# Mutating a minibinder against an anti-sigma factor antagonist

Our target is an anti-sigma factor antagonist from Actinoplanes.

Target sequence: MNTYAVAQDDDLDALVVTPLADLDRDVAEEIRPALMSAAGAGRDVVVDLHAVHLIDSAGLGLLVRAHREAKRHGAQLSLAEPSRFVQTVLHTMRLDGVFSVVGSRSGPG

Starting binder sequence: PTPEQFEEDRKAFAPVAGEYLEIVLEIAKLSDQIDELVTKGADPALAKKLTKELKKAEAKGDKIEEKTGKPLFEHIKNN

A model of the two together, with the target as the first chain:
């Protein structure tokens, strides 16, 4: 059973990590090596949240770690297609300014 | 969710959002520190101590999610 996918997006010049289940503690641990490796690669990273409807404190912690790792390497971590729940949590915690949010998995065009 | 439900969920979470953020940042920090120690094979006693602190931080997050975020988190979990 795959809990995430990793792909290169040439149009974005980025690595795209796509969780295929809600980002709880268990899924966050499963994704962690791939996400942190992508963040440390020196390229922009997009976390595609289209299949994610719930994130707990461990999942959010992982996103913070990945953001910091990407920034350390001169790159940016962006979130694609966050649900209204995820957007609500990020906004209320004042994290919506920390993570760049992109509106579409396929990009603008 | 409707605009009204979205706003109700936000208002229920808002009073504890600052505390929840601090917990998330602590989890991130402890996780980074533990992974660094484990990767280098260094100081297993410190790694064990930090793992206990991580579990405490996770438990605090669980309590907030249960008590004040339950309508929001449970709505999504039960779909």
């Amino acid at each position: 059973m795959n809990t995430y996918a990793v792909a290169q997006d040439d149009d974005l010049d980025a690595l795209v990590v796509t969780p295929l289940a809600d980002l709880d503690r268990d899924v966050a641990e499963e994704i962690r090596p791939a996400l942190m490796s992508a963040a440390g690669a020196g390229r922009d990273v997009v976390v595609d949240l289209h299949a994610v409807h719930l994130i707990d404190s461990a999942g959010l912690g992982l996103l913070v770690r990945a953001h910091r790792e990407a920034k350390r390497h001169g790159a940016q971590l962006s979130l694609a297609e966050p649900s209204r729940f995820v957007q609500t949590v990020l906004h209320t915690m004042r994290l919506d300014g920390v993570f760049s949010v992109v509106g579409s998995r396929s990009g603008p065009g | 969710p409707t605009p009204e439900q979205f706003e109700e969920d936000r208002k229920a979470f808002a009073p504890v959002a600052g505390e929840y953020l601090e917990i998330v940042l602590e989890i991130a920090k402890l996780s980074d520190q533990i992974d660094e120690l484990v990767t280098k094979g260094a100081d297993p006693a410190l790694a064990k101590k930090l793992t206990k602190e991580l579990k405490k931080a996770e438990a605090k997050g669980d309590k907030i999610e249960e008590k004040t975020g339950k309508p929001l988190f449970e709505h999504i979990k039960n779909n």

Every structure we discuss, and every gain, loss or tie, is a computational estimate rather than a measurement.

## 1. Leu21Tyr + Lys77Phe

The Leu21Tyr + Lys77Phe variant shows poorer predicted binding than its parent, the starting binder. On binder helix 2, Tyr21 meets target Met93 and Leu95, just as leucine does. On helix 3, Phe77 reaches target His53 and Leu54, where lysine has no lasting contact. Perhaps the larger, more polar tyrosine suits its greasy patch less well, but we cannot separate the mutations.

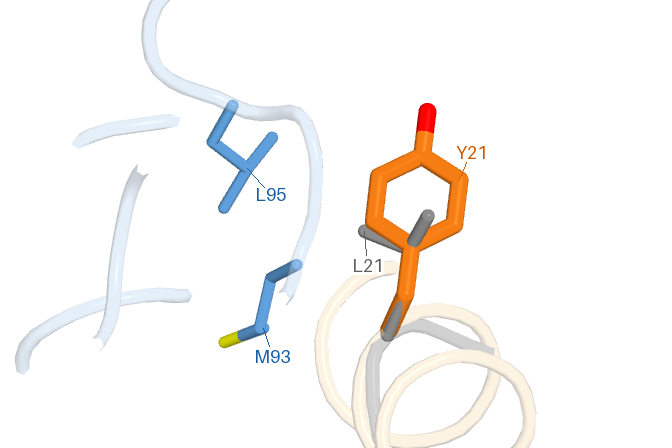
Leu21Tyr beside target Met93 and Leu95, with the old side chain gray, the new one orange and target residues blue. Dashes in these pictures mark polar contacts in a single prediction; the text follows the consensus of the predictions, so the two can differ.

## 2. Phe13Arg + Asp62Tyr

Modelling Phe13Arg + Asp62Tyr suggests much poorer binding to the target. Phe13, on binder helix 1, rests against target Val89, Thr92 and Met93; arginine keeps only Thr92, adding a hydrogen bond to it. On helix 3, Tyr62 gives up the aspartate's salt bridge to target Arg25. Binder Leu21 and Val24 also lose target Met93, so the hydrophobic interface seems to loosen more widely.

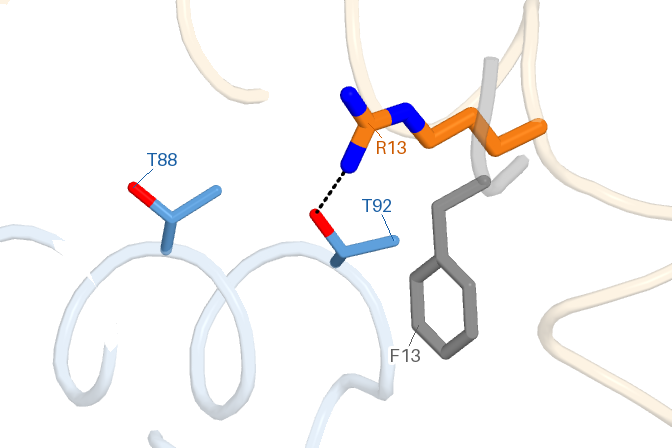
Phe13Arg near target Thr88 and Thr92, with the old binder laid onto the new pose.

## 3. Glu65Pro + Leu72Ile + Phe73Val

In summary, Glu65Pro + Leu72Ile + Phe73Val is a large predicted setback. In the parent's helix 3, Glu65 hydrogen-bonds to the backbone of target Ser57, while Leu72 and Phe73 lean on target Phe85. None of the replacements holds a steady contact. Proline lacks the backbone NH a helix relies on, so the helix itself may also suffer.

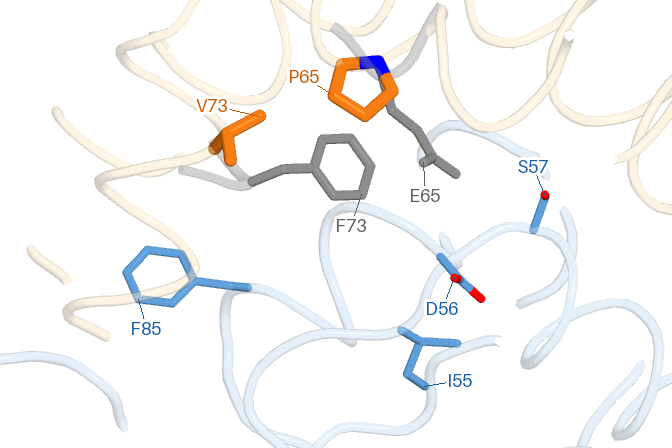
Phe73Val and Glu65Pro with target Ile55, Asp56, Ser57 and Phe85.

## 4. Tyr20Ser + Leu25Ala

The Tyr20Ser + Leu25Ala variant is one to drop: it is predicted to bind far worse. On the parent's helix 2, Tyr20 hydrogen-bonds to the backbone of target Ser57 and lies against target Leu60 and Met93, while Leu25 covers target Val64. The variant cannot be placed reliably on the target, plausibly because such short side chains leave too little surface to bury.

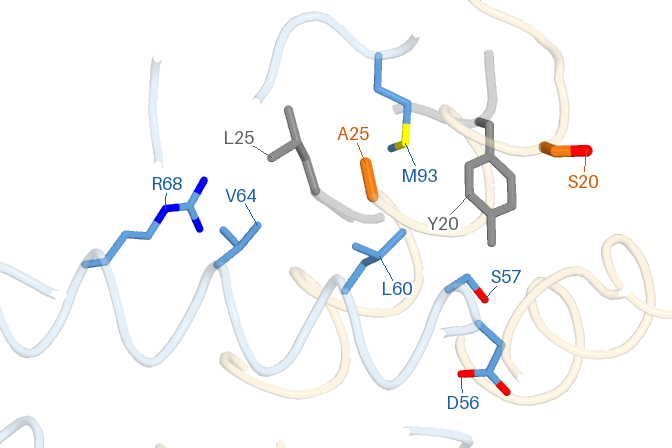
Tyr20Ser and Leu25Ala laid onto the parent's pose, near target Ser57, Leu60, Val64 and Met93.

## 5. Phe13Trp + Ala28Trp

The Phe13Trp + Ala28Trp variant probably binds much less strongly, according to the prediction. We get no trustworthy pose, so we reason from the parent. There Ala28, on helix 2, sits against target Gly61 and Val64. Glycine lets a neighbouring helix come very close, likely leaving no room for tryptophan. The larger ring at binder position 13 may add to the crowding.

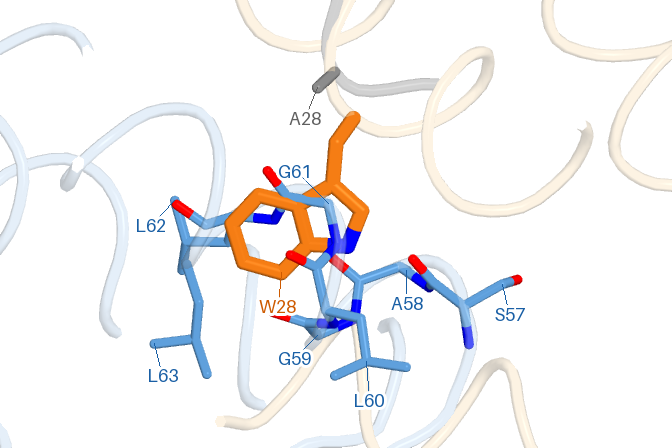
Ala28Trp laid onto the parent's pose, against the target stretch from Ser57 to Leu63.

## 6. Phe13Val + Asp35Thr

The Phe13Val + Asp35Thr variant shows far poorer computed binding, and its position on the target is uncertain. Valine is hydrophobic but may be too short to span target Val89, Thr92 and Met93 as phenylalanine does. On binder helix 2, threonine removes the charge with which Asp35 pairs with target Arg32 and Arg65. Either loss could matter.

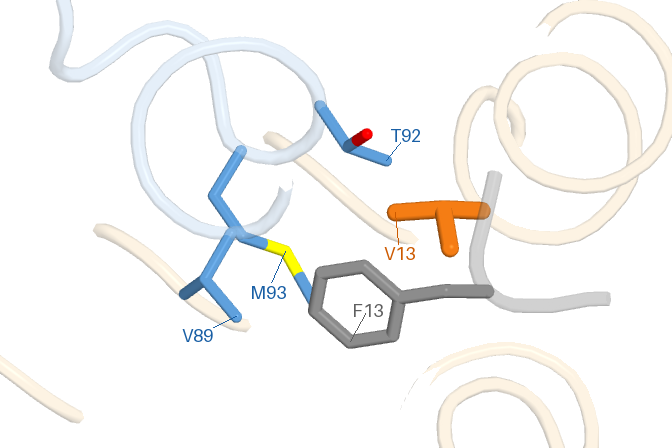
Phe13Val with target Val89, Thr92 and Met93.

## 7. Tyr20Leu + Glu58Trp

Modelling Tyr20Leu + Glu58Trp points to much weaker binding. Binder Leu20 still touches target Met93 but loses Leu60 and Ser57, hydrogen bond included. On helix 3, Trp58 lies against target Arg25 and Glu29, without the glutamate's salt bridge to Arg25. Hydrophobic bulk, it seems, is a poor exchange for these polar interactions.

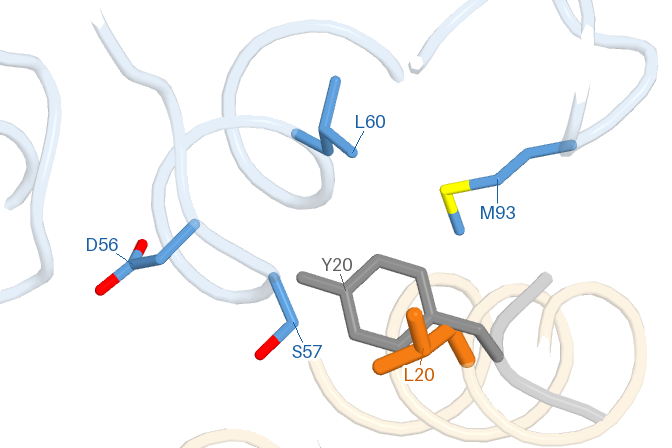
Tyr20Leu with target Asp56, Ser57, Leu60 and Met93.

## 8. Leu25Asn + Ala28Ile + Asp62Trp

For Leu25Asn + Ala28Ile + Asp62Trp, the computed verdict is a major setback, and no dependable arrangement of the complex emerges. Judging from the parent, we put a polar group beside target Val64, a branched side chain into the tight space at target Gly61, and an uncharged ring where an acid pairs with target Arg25. Any of these could be responsible.

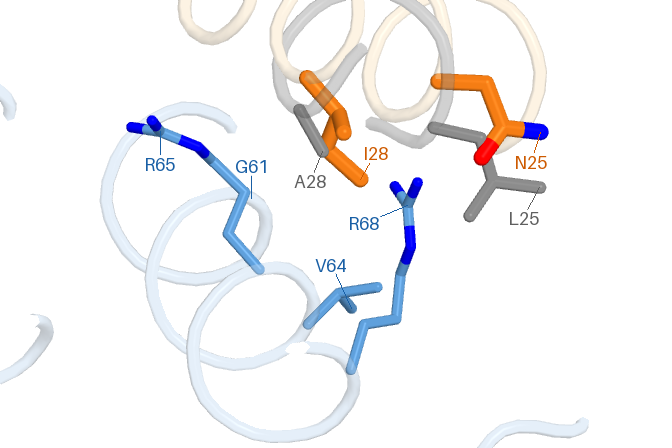
Ala28Ile and Leu25Asn with target Gly61, Val64, Arg65 and Arg68.

## 9. Arg10Trp + Gly69Leu

The Arg10Trp + Gly69Leu variant is a keeper, predicted to bind the target better. On binder helix 1, position 10 trades target Thr92 for Thr88. On helix 3, Leu69 reaches target Phe85, where glycine offers nothing; leucine also favors a helix more than glycine does.

Nearby, binder Glu65 gains a hydrogen bond to target Ser57, and binder Phe73 picks up target His53. Fuller packing around Phe85 is an attractive explanation, though neither mutation is tested alone. Both pass into the new parent.

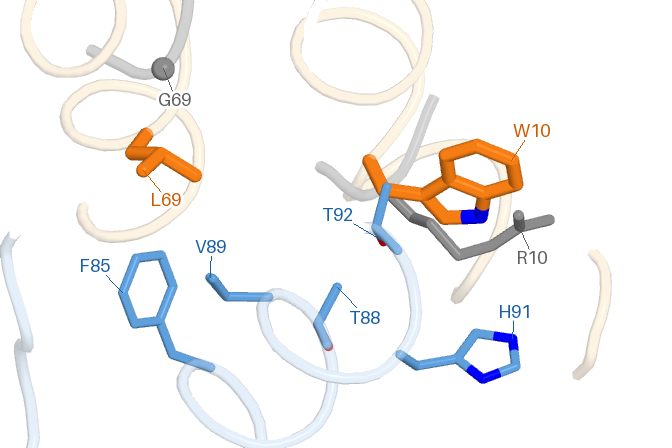
Arg10Trp and Gly69Leu with target Phe85, Thr88, Val89, His91 and Thr92.

## 10. Leu25Lys + Asp35Glu

The Leu25Lys + Asp35Glu variant is expected to bind far less strongly than our new parent. Binder Lys25 loses the leucine's hydrophobic contact with target Val64. Binder Glu35 keeps the salt bridge to target Arg65 but not the one to Arg32, and binder Ala28 loses touch with Arg65. Notice that conserving a charge does not guarantee conserving its partners.

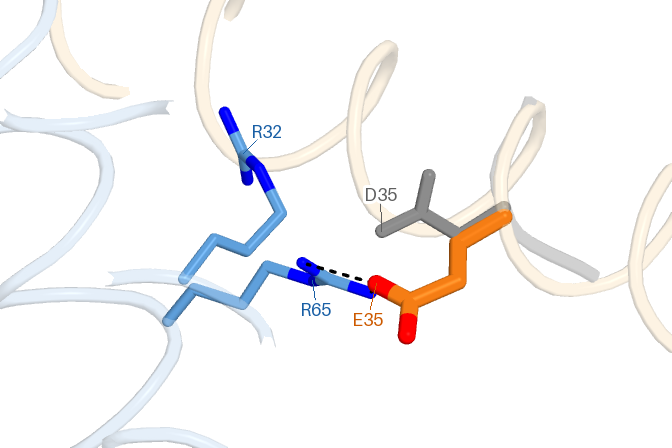
Asp35Glu with target Arg32 and Arg65.

## 11. Tyr20Asp + Asp62Glu

The Tyr20Asp + Asp62Glu variant shows much poorer predicted binding and settles into no convincing pose. Aspartate at binder position 20 would replace an aromatic ring with a charge beside target Leu60 and Met93, and burying a charge is costly. That is the likelier culprit, although lengthening the acid opposite target Arg25 may contribute.

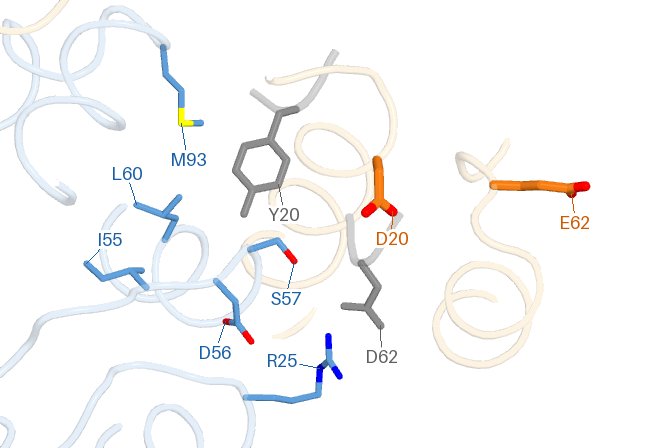
Tyr20Asp and Asp62Glu laid onto the parent's pose, near target Arg25, Ser57, Leu60 and Met93.

## 12. Gln5Glu + Tyr20Met

Modelling Gln5Glu + Tyr20Met suggests poorer binding. On binder helix 1, Glu5 only grazes target Arg84, while glutamine has no regular partner. Binder Met20 stays against target Ser57 and Met93 but lacks the tyrosine's hydrogen bond and its contact with target Leu60. Methionine appears to do only part of tyrosine's job.

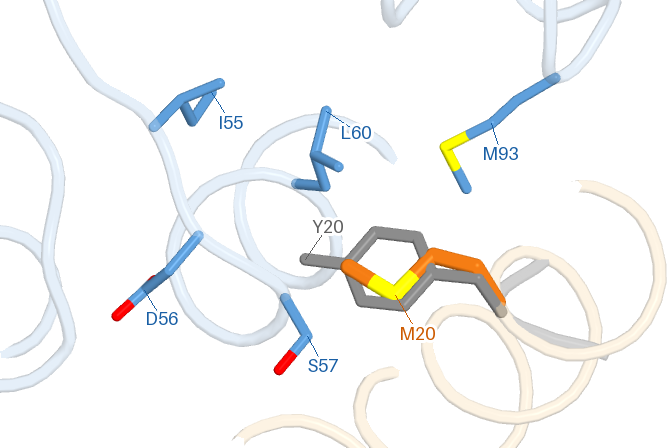
Tyr20Met with target Ser57, Leu60 and Met93.

## 13. Trp10Arg + Ala59Lys + Phe73His

In summary, Trp10Arg + Ala59Lys + Phe73His is a predicted improvement, and it becomes the parent. Binder His73 keeps a ring against target Leu54 and Phe85 and hydrogen-bonds to the backbone of target His53, which phenylalanine's side chain cannot do. A polar ring may suit this target loop.

Binder position 59, on helix 3, has no stable target contact before or after. The restored Arg10 merely brushes target Thr88 and Thr92, suggesting that the tryptophan's packing on Thr88 is dispensable.

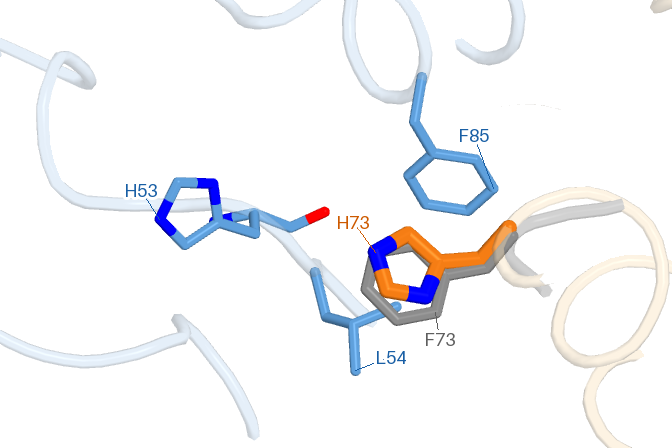
Phe73His with target His53, Leu54 and Phe85.

## 14. Phe6Glu + Ala47Val

The Phe6Glu + Ala47Val variant is one to keep, with better computed binding, and both mutations carry forward. In the parent, Phe6 on helix 1 hardly reaches target Thr88, and glutamate makes no persistent contact. Neither does alanine or valine at position 47, on helix 3. Binder Arg10 now rests on target His91, but the contacts do not really explain the gain.

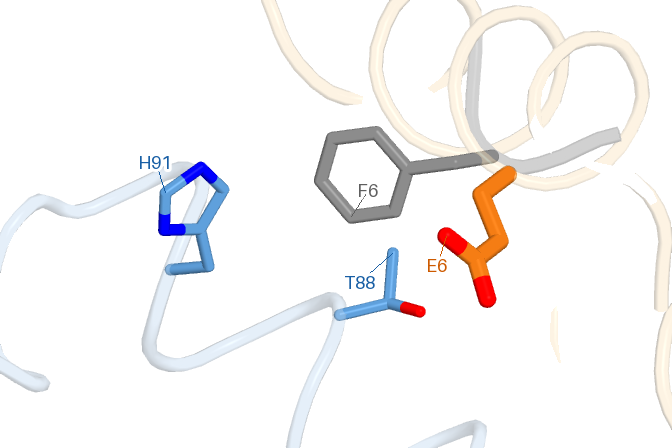
Phe6Glu with target Thr88 and His91.

## 15. Ala17Leu + Val24Ile + Glu65Lys

The Ala17Leu + Val24Ile + Glu65Lys variant is predicted to bind much less strongly. On binder helix 2, Leu17 retains target Thr92, and Ile24 retains target Ser57, Leu60 and Met93. Binder Lys65 turns a close approach of like charges into a salt bridge with target Asp56, but sacrifices the hydrogen bonding to Ser57.

Meanwhile binder Asp62 ends up near target Asp56, binder Phe13 loses target Val89 and Thr92, and binder Asp9 loses its salt bridge to target Arg84. The extra bulk may be levering helix 1 away.

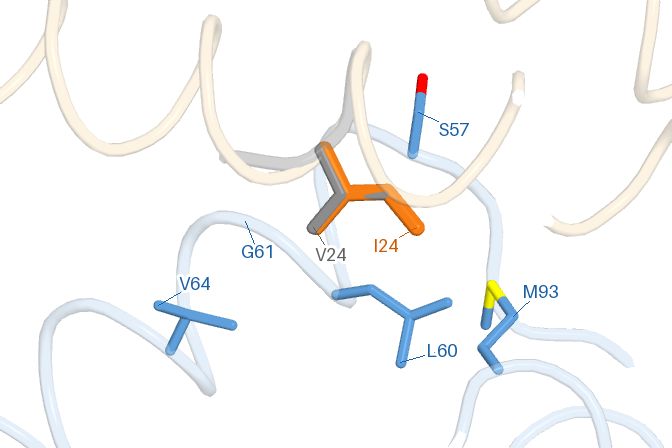
Val24Ile with target Ser57, Leu60, Gly61, Val64 and Met93.

## 16. Arg10Glu + Glu58Asp

The Arg10Glu + Glu58Asp variant shows essentially unchanged predicted binding, so the parent stays. Binder Glu10 touches target His91 as arginine does, despite the reversed charge, and the shorter Asp58 still forms a salt bridge with target Arg25. Preserving these contacts presumably accounts for the tie.

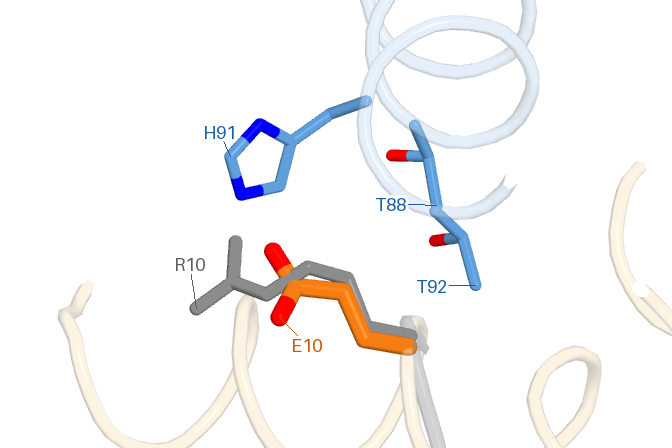
Arg10Glu with target Thr88, His91 and Thr92.

## 17. Ile23Leu + Glu65Thr + Leu69Ile

Modelling Ile23Leu + Glu65Thr + Leu69Ile indicates weaker binding. On binder helix 2, Leu23 loses the isoleucine's faint touch on target Ser57, while on helix 3, Ile69 still meets target Phe85. Binder Thr65 stays against target Asp56 but makes no hydrogen bond to Ser57, which may be the main cost. Among other shifts, binder Asp62 again approaches the like-charged Asp56, and binder Arg10 leaves target His91.

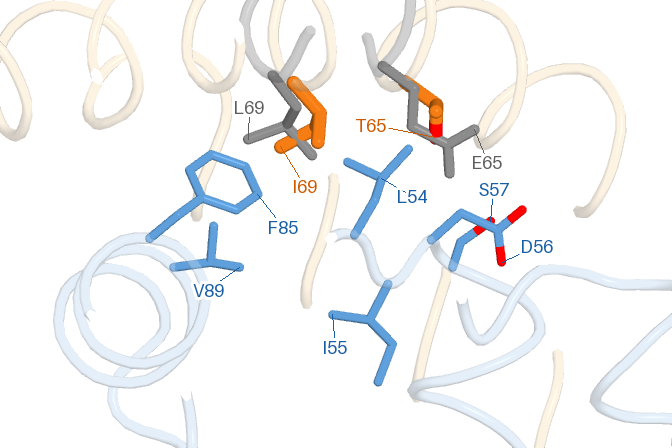
Glu65Thr and Leu69Ile with target Asp56, Ser57, Phe85 and Val89.

## The best design and what this target wants

Our best design is variant 14, which carries Phe6Glu + Ala47Val + Ala59Lys + Gly69Leu + Phe73His relative to the start. It is predicted to bind far better than the starting binder, and its interface is modelled with confidence.

Final sequence: PTPEQEEEDRKAFAPVAGEYLEIVLEIAKLSDQIDELVTKGADPALVKKLTKELKKAEKKGDKIEEKTLKPLHEHIKNN

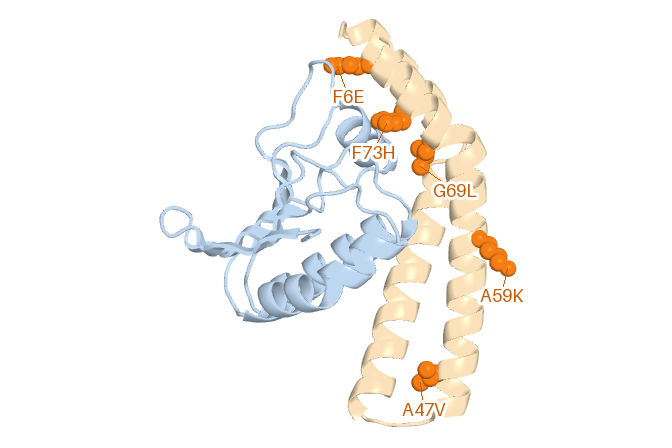
The final complex, with the target pale blue, the binder pale orange and side chains that differ from the start as orange spheres.

So what do the predictions favor? Since mutations always arrive together, our lessons about single positions are inferences. At the centre, they favor a fitted hydrophobic surface over target Leu60, Val64, Val89, Met93 and Leu95, supplied by binder Phe13, Tyr20, Leu21, Val24 and Leu25. Tyrosine at 20 offers both a ring and a hydrogen bond to target Ser57, and a small residue at 28 fits opposite target Gly61.

On helix 3, they favor surrounding target Phe85 with binder Leu69, Leu72, Ile76 and a ring at 73. Histidine serves there, although its hydrogen bond to target His53 does not persist in the final model. They also favor acids facing the target's arginines: binder Asp32 and Asp35 at Arg65, Asp35 at Arg32, Glu58 and Asp62 at Arg25, and Asp9 at Arg84. Binder Glu65 seems worth keeping for its hydrogen bonding to target Ser57, despite the neighbouring Asp56. Binder position 10 looks tolerant, and 58 appears to accept either acid.

The predictions argue against replacing binder Phe13 or Tyr20, enlarging Ala28, making Leu25 small or polar, and giving up the acids' established partners. A new contact or salt bridge is no assurance of a predicted gain when existing packing and hydrogen bonds are lost along the way.